# A nanobody against an Hsp90 ATPase activator-like protein

The starting design was a 124-residue nanobody set against an Activator of Hsp90 ATPase-like protein from Cellulomonas, possibly a single domain of it.

Target sequence: MPAKPTVPVARRTVVEVDVAAPAATVWAHVREPHLIRRWFGWDSPGLDAEIRQIFVDLPAVGQHEDGTRTLTWPHGHDVLAVHPGGEGPTRVAVTRASHDGLSSYDGVFDPVDEGWITFLHQLRFALEVHPGEDRVSLVSTGMDAGGRDDPLLFRAGLHGVRGTPVGSHVEATRPDGSRVGGTLVLRSEHQIGIHLHGIAESLLVLVEEPAARRPPHGVVDAYLSTYGLDDAMLAEARRRWAGWWGAA

Starting nanobody: QVKLEESGGGSVQTGGSLRLTCAASGRTEDINAMGWFRQAPGKEREFVSGILFGWGLTGYADSVKGRFTISRDNAKNTVDLQMNSLKPEDTAIYYCAAGRGGFGFMSASGYDYWGQGTQVTVSS

Predicted structure:
């Protein structure tokens, strides 16, 4: 049975966030499916089943003497830890086994790493900006990133976020000429996250898969987490979302 | 760029078994998940089972848990779905799908490539 390693595998931190919420609240948001839905993944017919499989059925729950609580997934590869902050913020971290000895890693892009990065930033946003509110997400995946002479992010009005430090104000001029302002909250090798201040406070995450993995230009996936929109506002958000990424 | 070919479909009686195979060809180095979906007449396409390569995670729809098993042969770029204890409600066209991997592997939006489908019919 290959489930029992004979040599210890080094571990790496994939993502850490500090969340301005009590540790018990953060823990509930990694254990209770209806609360997990507020930050994990994106709306689809399969989302509820995936949440149950990943967060309820598979992990082992751990509790440590320092108050840290953990979810540990099979084979010990992924661990999500919730560290109480005492009087400070709660820290949430995902650690994973190193890429050494993982034959499936291509040296360029690990889609599970990228998912954890996105989701923990969505968790922080949900708890800090929209406590108690349910999420509706909008998704555009598999978009050609465009060649050097016509990048998708330039057409989307988002080229101005390159090189911008986290915490800075950013603006996008969308293809329909409308403008939306935001604050950059995530920058990593493959991701940009923007807290948008438009119709309502929302979180836009862009994930860029490089050309080496997805020729000829790479692929962009775009995800928007929205909260508290009534039906009319949500319908408008869906129309603007479709126009944001559509062909020029 | 990626071509998916399903095989193993057919007709069986209630309680029977079938084994579906999906073979991927072309630029398969960027595939990190494979799965099975099905569509019965008049219904939407639904997830059946999937496997996420890098994490090694398998997922199943509740309606097939305990009866269906997904497995992967890394060397051959194939994924099999062993379907046991088949019921009339399992009757559908079964589609193989492949994608970049990551989360969302239990949803059609997590997949970029699709096969043509193979019919499974379970009679009373």
């Amino acid at each position: 049975m290959p489930a029992k390693p004979t040599v210890p595998v080094a571990r790496r931190t994939v993502v850490e966030v500090d969340v301005a919420a009590p540790a018990a609240t953060v823990w509930a948001h990694v254990r209770e499916p209806h609360l997990i839905r507020r930050w994990f993944g994106w709306d689809s017919p399969g989302l509820d089943a995936e949440i149950r499989q990943i967060f309820v059925d598979l992990p082992a729950v751990g509790q440590h003497e320092d108050g840290t609580r953990t979810l540990t997934w099979p084979h010990g590869h992924d661990v999500l830890a919730v560290h109480p902050g005492g009087e400070g913020p709660t820290r949430v971290a995902v650690t994973r086994a190193s890429h050494d000895g993982l034959s499936s890693y291509d040296g360029v892009f690990d889609p599970v790493d990228e998912g954890w990065i996105t989701f923990l930033h969505q968790l922080r946003f949900a708890l800090e900006v929209h406590p108690g509110e349910d999420r509706v997400s909008l998704v555009s995946t598999g978009m050609d990133a465009g060649g050097r002479d016509d990048p998708l992010l330039f057409r989307a009005g988002l080229h101005g976020v390159r090189g911008t430090p986290v915490g800075s104000h950013v603006e996008a001029t969308r293809p329909d000429g409308s403008r939306v302002g935001g604050t950059l909250v995530l920058r990593s090798e493959h991701q940009i996250g923007i807290h948008l201040h438009g119709i309502a406070e929302s979180l836009l995450v862009l994930v860029e898969e490089p050309a080496a993995r997805r020729p000829p230009h790479g692929v962009v996936d775009a995800y928007l987490s929205t909260y508290g929109l009534d039906d009319a506002m949500l319908a408008e958000a869906r129309r603007r979302w479709a126009g944001w990424w559509g062909a020029a | 760029q990626v071509k998916l070919e399903e095989s193993g479909g057919g007709s069986v009686q209630t309680g029977g078994s079938l084994r579906l195979t999906c073979a991927a060809s072309g630029r398969t180095e960027d595939i990190n998940a494979m799965g099975w979906f099905r569509q019965a007449p008049g219904k939407e396409r639904e997830f059946v089972s999937g496997i996420l390569f890098g994490w090694g995670l398998t997922g199943y729809a509740d309606s097939v848990k305990g009866r269906f098993t997904i497995s992967r042969d890394n060397a051959k770029n194939t994924v099999d779905l062993q379907m046991n204890s088949l019921k009339p409600e399992d009757t559908a066209i079964y589609y193989c799908a492949a994608g970049r991997g990551g989360f969302g592997f239990m949803s059609a939006s997590g997949y970029d490539y699709w096969g043509q489908g193979t019919q499974v019919t379970v009679s009373s």

Residues are numbered sequentially along each chain, without an antibody numbering scheme. All structures and binding effects here were computed, and however believable, none was measured.

In CDR3, Phe103 sat among the target's Phe40, Ile54, Val112, Gly115, Trp116 and Phe119, while Phe105 and Met106 lay against the helix bearing Glu50. Arg100 formed salt bridges with the target's Glu209 and Asp221, and Asp112 with its Arg214. From CDR2, Trp55 touched the target's Ile54, Trp73, Asp78 and Trp116, and Leu57 rested on Ile54 and Leu58.

## Trial 1: F105Y

The CDR3 mutation F105Y was predicted to bind better than the start. The ring still lay against the target's Glu50, and Tyr105 added a hydrogen bond to Gln53. The hydroxyl probably suited this polar helix face, although salt bridges elsewhere also changed. This became the best design so far.

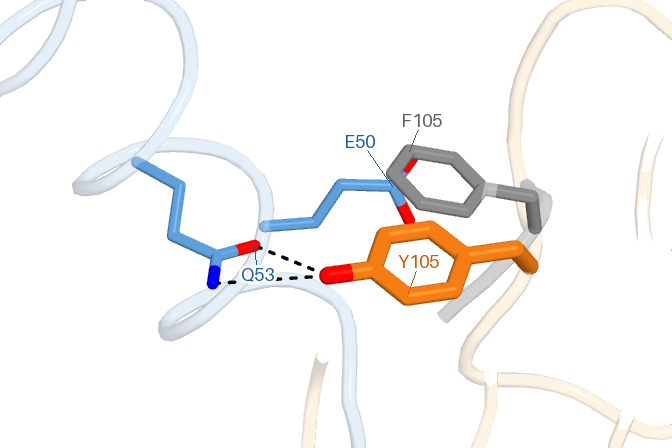
F105Y beside the target's Glu50 and Gln53, with the old side chain gray, the new one orange and target residues blue. Here and below, any dashes link polar atoms that lie close in one sampled model; a bond that most other predictions lack is treated as absent in the text.

## Trial 2: E29S and W55Y

With E29S in CDR1 and W55Y in CDR2, the design ranked lower. Position 29 only grazed the target either way. Tyr55 gave up tryptophan's contact with the target's Ile54, but reached Val112 and hydrogen-bonded to Asp78 and Trp116. These contacts did not explain the decline, and the pair was dropped.

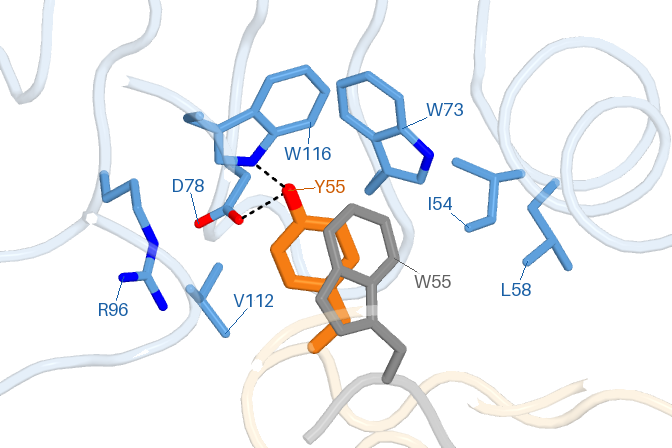
W55Y among the target's Ile54, Trp73, Asp78, Val112 and Trp116.

## Trial 3: T58S and Y105F

Combining T58S in CDR2 with the reversion Y105F was disfavored by the calculation. Ser58 preserved threonine's backbone hydrogen bond to the target's Gln53, whereas Phe105 could not make tyrosine's bond to that residue. This agreed with trial 1, though T58S may have contributed. Tyr105 stayed.

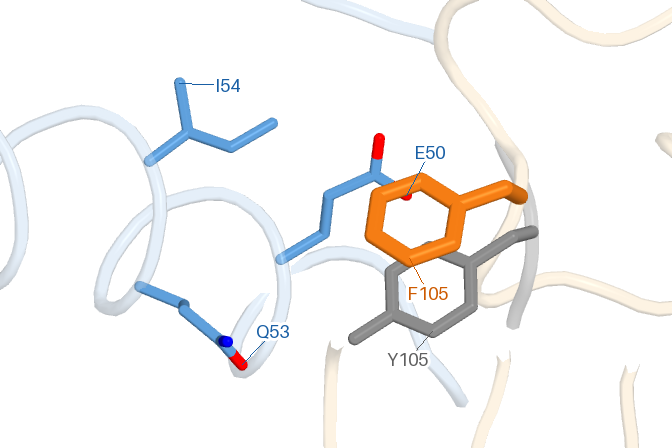
Y105F near the target's Glu50, Gln53 and Ile54.

## Trial 4: L57M

Predicted binding was weaker with L57M in CDR2. Methionine touched the target's Ile54 and Leu58 just as leucine had, while some CDR1 contacts rearranged. Branched, less flexible leucine may have fitted this hydrophobic patch more snugly, and it was retained.

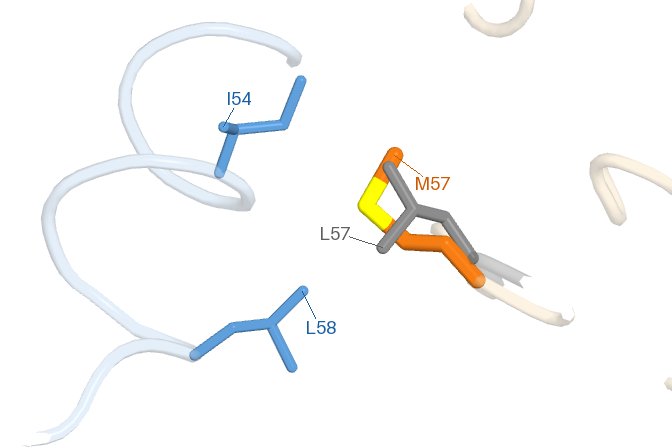
L57M by the target's Ile54 and Leu58, with the old binder laid onto the new pose.

## Trial 5: G102S and M106V

The CDR3 pair G102S and M106V ranked far worse. Gly102 had skimmed the target's Pro111 and Val112, and Met106 had rested on Gly46 and Ala49. The variant could not be placed reliably on the target, leaving no contacts to interpret, and it was discarded.

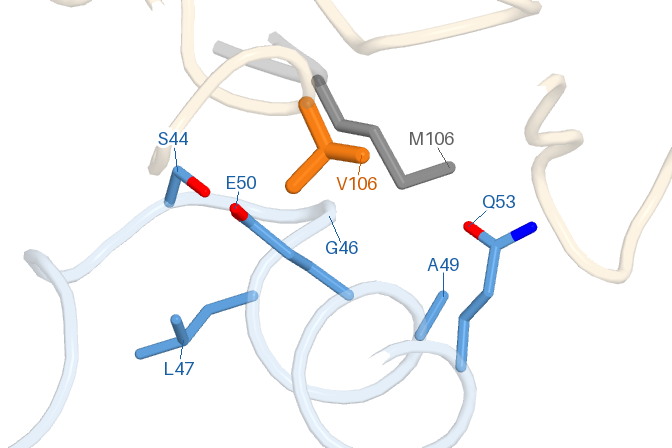
M106V near the target's Gly46, Ala49, Glu50 and Gln53.

## Trial 6: W55Y and R100L

W55Y, now paired with R100L in CDR3, was favored by the calculation. Tyr55 again hydrogen-bonded to the target's Asp78 and Trp116, and lay against Leu58, Trp73 and Val112. Arg100, by now without its salt bridges, had been close to the target's positive Arg213 and Arg214. Leu100 kept contact with Arg214 and made a backbone hydrogen bond to Arg213.

The contrast with trial 2 suggested that relieving charge repulsion helped, though E29S might instead have masked a benefit of Tyr55. Both mutations were carried forward.

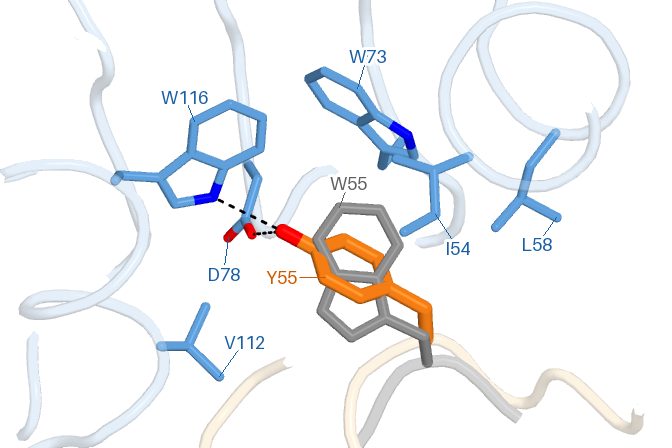
W55Y with the target's Leu58, Trp73, Asp78, Val112 and Trp116.

## Trial 7: Y55F and L100Y

Changing those positions again, with Y55F and L100Y, made predicted binding far weaker. No dependable pose emerged. Phenylalanine lacked the hydroxyl for bonding to the target's Asp78 and Trp116, and tyrosine may have been too bulky beside Arg214, but the effects could not be separated. Tyr55 and Leu100 remained.

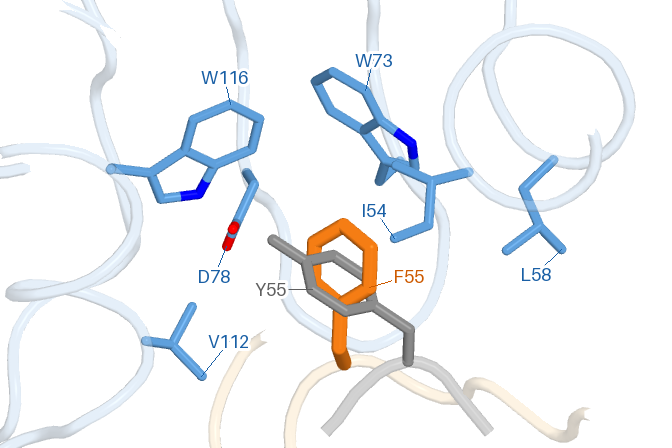
Y55F near the target's Trp73, Asp78 and Trp116.

## Trial 8: S109E and D112E

S109E and D112E, both in CDR3, ranked far lower. Ser109's backbone hydrogen bond to the target's Thr141 disappeared, as did Asp112's salt bridge with Arg214, and both glutamates made only glancing contact. At position 112, keeping the charge did not preserve the pairing, perhaps because glutamate was too long. Neither was kept.

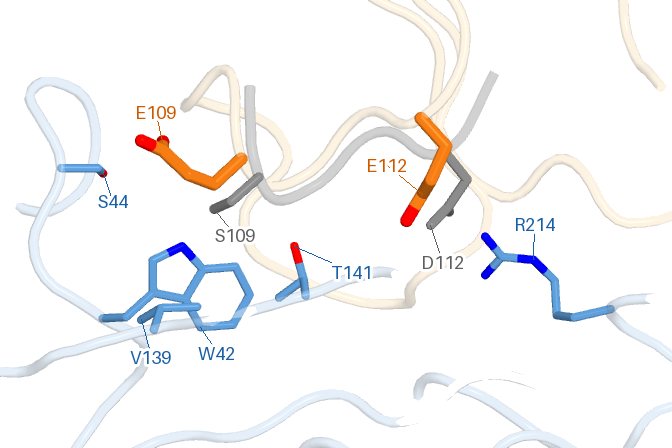
S109E and D112E near the target's Trp42, Ser44, Thr141 and Arg214.

## Trial 9: D30I and L57F

A design with D30I in CDR1 and L57F was predicted to bind far worse. Ile30 still touched the target's Arg213 but lost aspartate's salt bridge. Phe57 left the target's Gln53 and Ile54 for Trp73, the pose shifted, and the binder's Tyr55 lost some packing. Either lost charge or added bulk could have been responsible, and the pair was set aside.

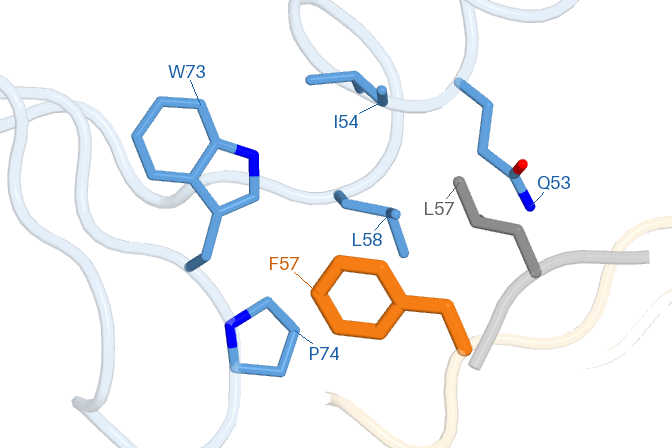
L57F among the target's Gln53, Ile54, Leu58 and Trp73.

## Trial 10: G110K

The calculation strongly disfavored G110K in CDR3. Glycine had made no lasting contact, whereas lysine lay against the target's Trp42 and hydrogen-bonded to Tyr223. Meanwhile the binder's Gln1 and Tyr55 lost some packing. The loop may have needed glycine's small size or backbone freedom more than new contacts, and Gly110 stayed.

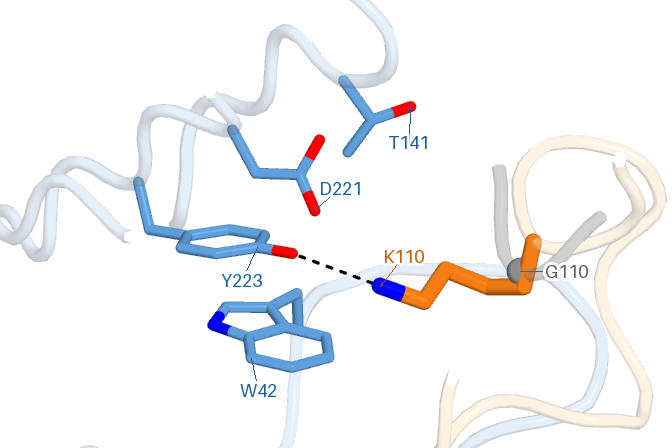
G110K beside the target's Trp42, Thr141, Asp221 and Tyr223.

## Trial 11: R27K and F103Y

R27K in CDR1 together with F103Y in CDR3 ranked worse. Lys27 lost arginine's salt bridge to the target's Asp106 and its hydrogen bond to the Ala212 backbone. Tyr103 stayed in the pocket and hydrogen-bonded to the target's Trp116, while the binder's Tyr55 lost its own bond there, suggesting competition for one partner. Both mutations were dropped.

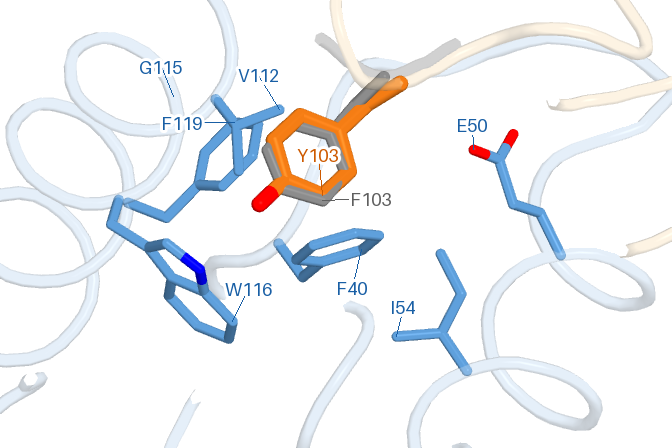
F103Y among the target's Phe40, Ile54, Val112, Gly115, Trp116 and Phe119.

## Trial 12: N32S and S107N

Predicted binding weakened with N32S in CDR1 and S107N in CDR3. Position 32 lost a faint contact with the target's Val112, while Asn107 turned serine's light touch on Ser44 into packing and a hydrogen bond. The contacts offered no clear reason for the result, and neither mutation was adopted.

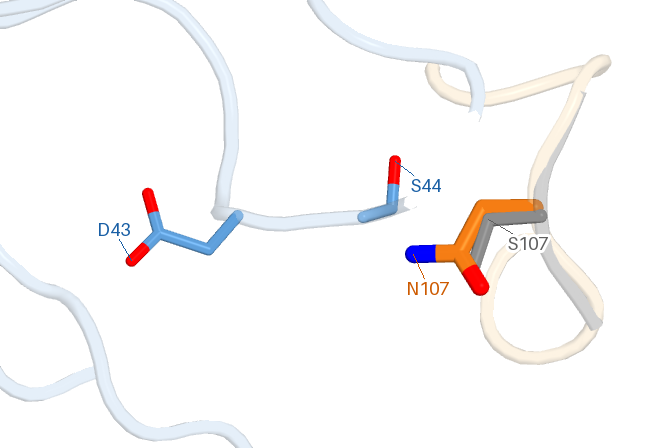
S107N next to the target's Asp43 and Ser44.

## Trial 13: T58Y and G102I

T58Y with G102I ranked about the same as the best design so far. The hydrogen bond from position 58 to the target's Gln53 survived, as expected of a backbone interaction. Ile102 settled against the target's Val112, which glycine had only brushed, but the binder's Asp30 lost its salt bridge to Arg213. Gains and losses may have cancelled, and the pair was not carried forward.

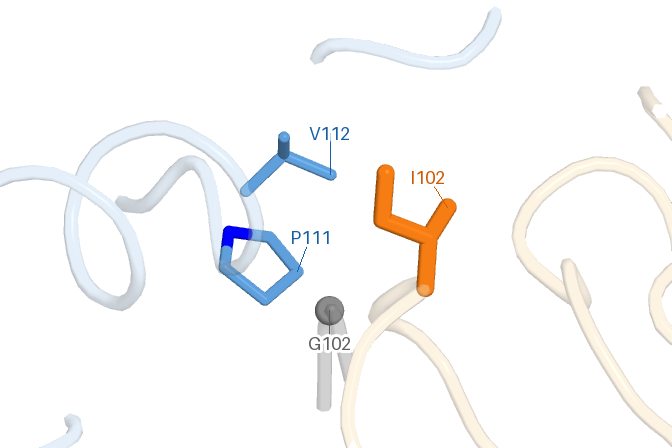
G102I beside the target's Pro111 and Val112.

## Trial 14: G101K and M106Q

The CDR3 mutations G101K and M106Q ranked higher. Where glycine had hardly met the target, Lys101 lay along Thr141 and formed a salt bridge with Asp221. Gln106 kept methionine's contact with the target's Gly46, gave up Ala49 and hydrogen-bonded to Gln53. Both long side chains found complementary polar partners, so either could have helped. Both joined the best design so far.

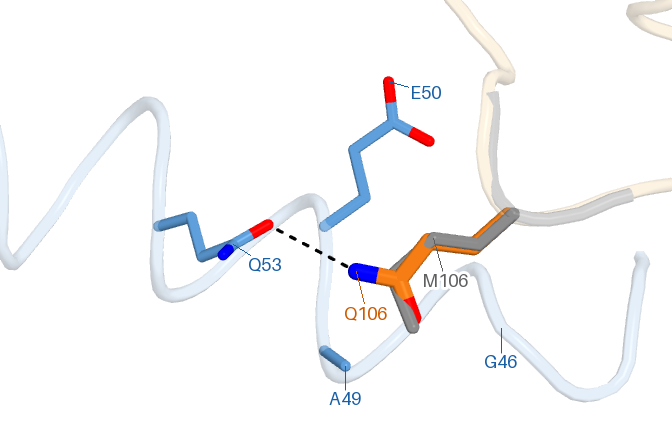
M106Q along the target's Gly46, Ala49, Glu50 and Gln53.

## Trial 15: F103Y and Q106N

F103Y combined with Q106N was predicted to bind worse. Of phenylalanine's target contacts, Tyr103 held only Gly115 and Phe119, and the binder's Tyr55 lost its hydrogen bond to Asp78. The shorter Asn106 no longer reached the target's Gln53. As in trial 11, a hydroxyl seemed ill suited to the largely hydrophobic pocket, although F103Y was never tested alone. The pair was discarded.

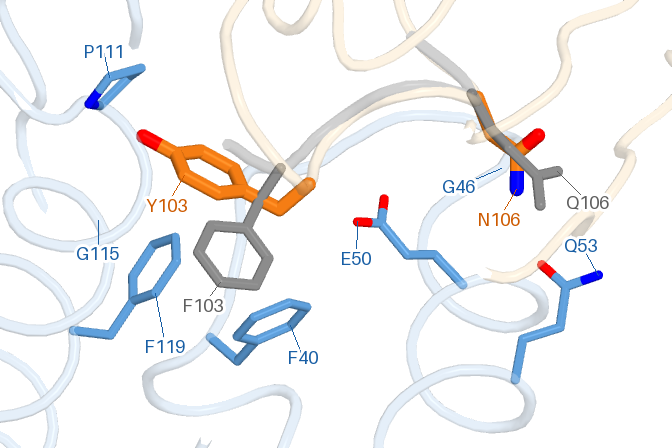
F103Y and Q106N near the target's Phe40, Gly46, Gln53, Gly115 and Phe119.

## What the target wants from a binder

The best design overall came from trial 14. It carried W55Y, R100L, G101K, F105Y and M106Q, ranked far higher than the start, and had a confidently modelled interface.

Final nanobody: QVKLEESGGGSVQTGGSLRLTCAASGRTEDINAMGWFRQAPGKEREFVSGILFGYGLTGYADSVKGRFTISRDNAKNTVDLQMNSLKPEDTAIYYCAAGLKGFGYQSASGYDYWGQGTQVTVSS

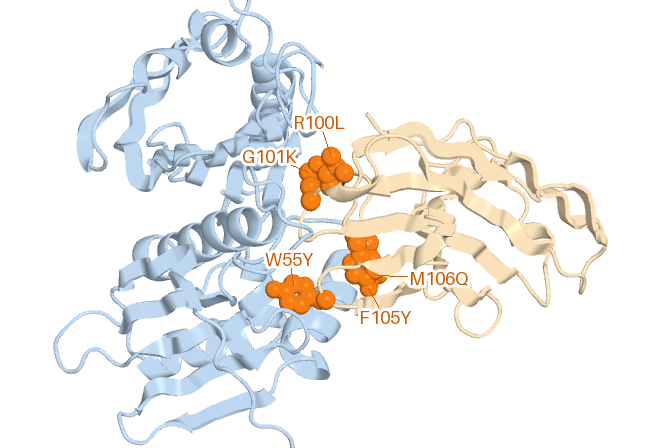
The final complex, with the target pale blue, the binder pale orange and side chains that differ from the start as orange spheres.

The predictions favored a hydrophobic center: the binder's Phe103 in the pocket lined by Phe40, Trp116 and Phe119, and Leu57 on the target's Ile54 and Leu58. Around it they favored hydrogen-bonding side chains with enough reach, namely Tyr55 for the target's Asp78 and Trp116, and Tyr105 and Gln106 for its Gln53.

Farther out, the favored designs matched the target's charges, with Lys101 facing Asp221, Asp30 facing Arg213, Asp112 facing Arg214, and neutral Leu100 beside those arginines. Arg27 held the target's Ala212 backbone.

The calculations argued against methionine at binder position 57, lysine at 110 and phenylalanine at 105. Less certainly, since these came only in pairs, they disfavored tyrosine at 103, phenylalanine at 55 or 57, shorter residues at 106, and glutamates at 109 and 112.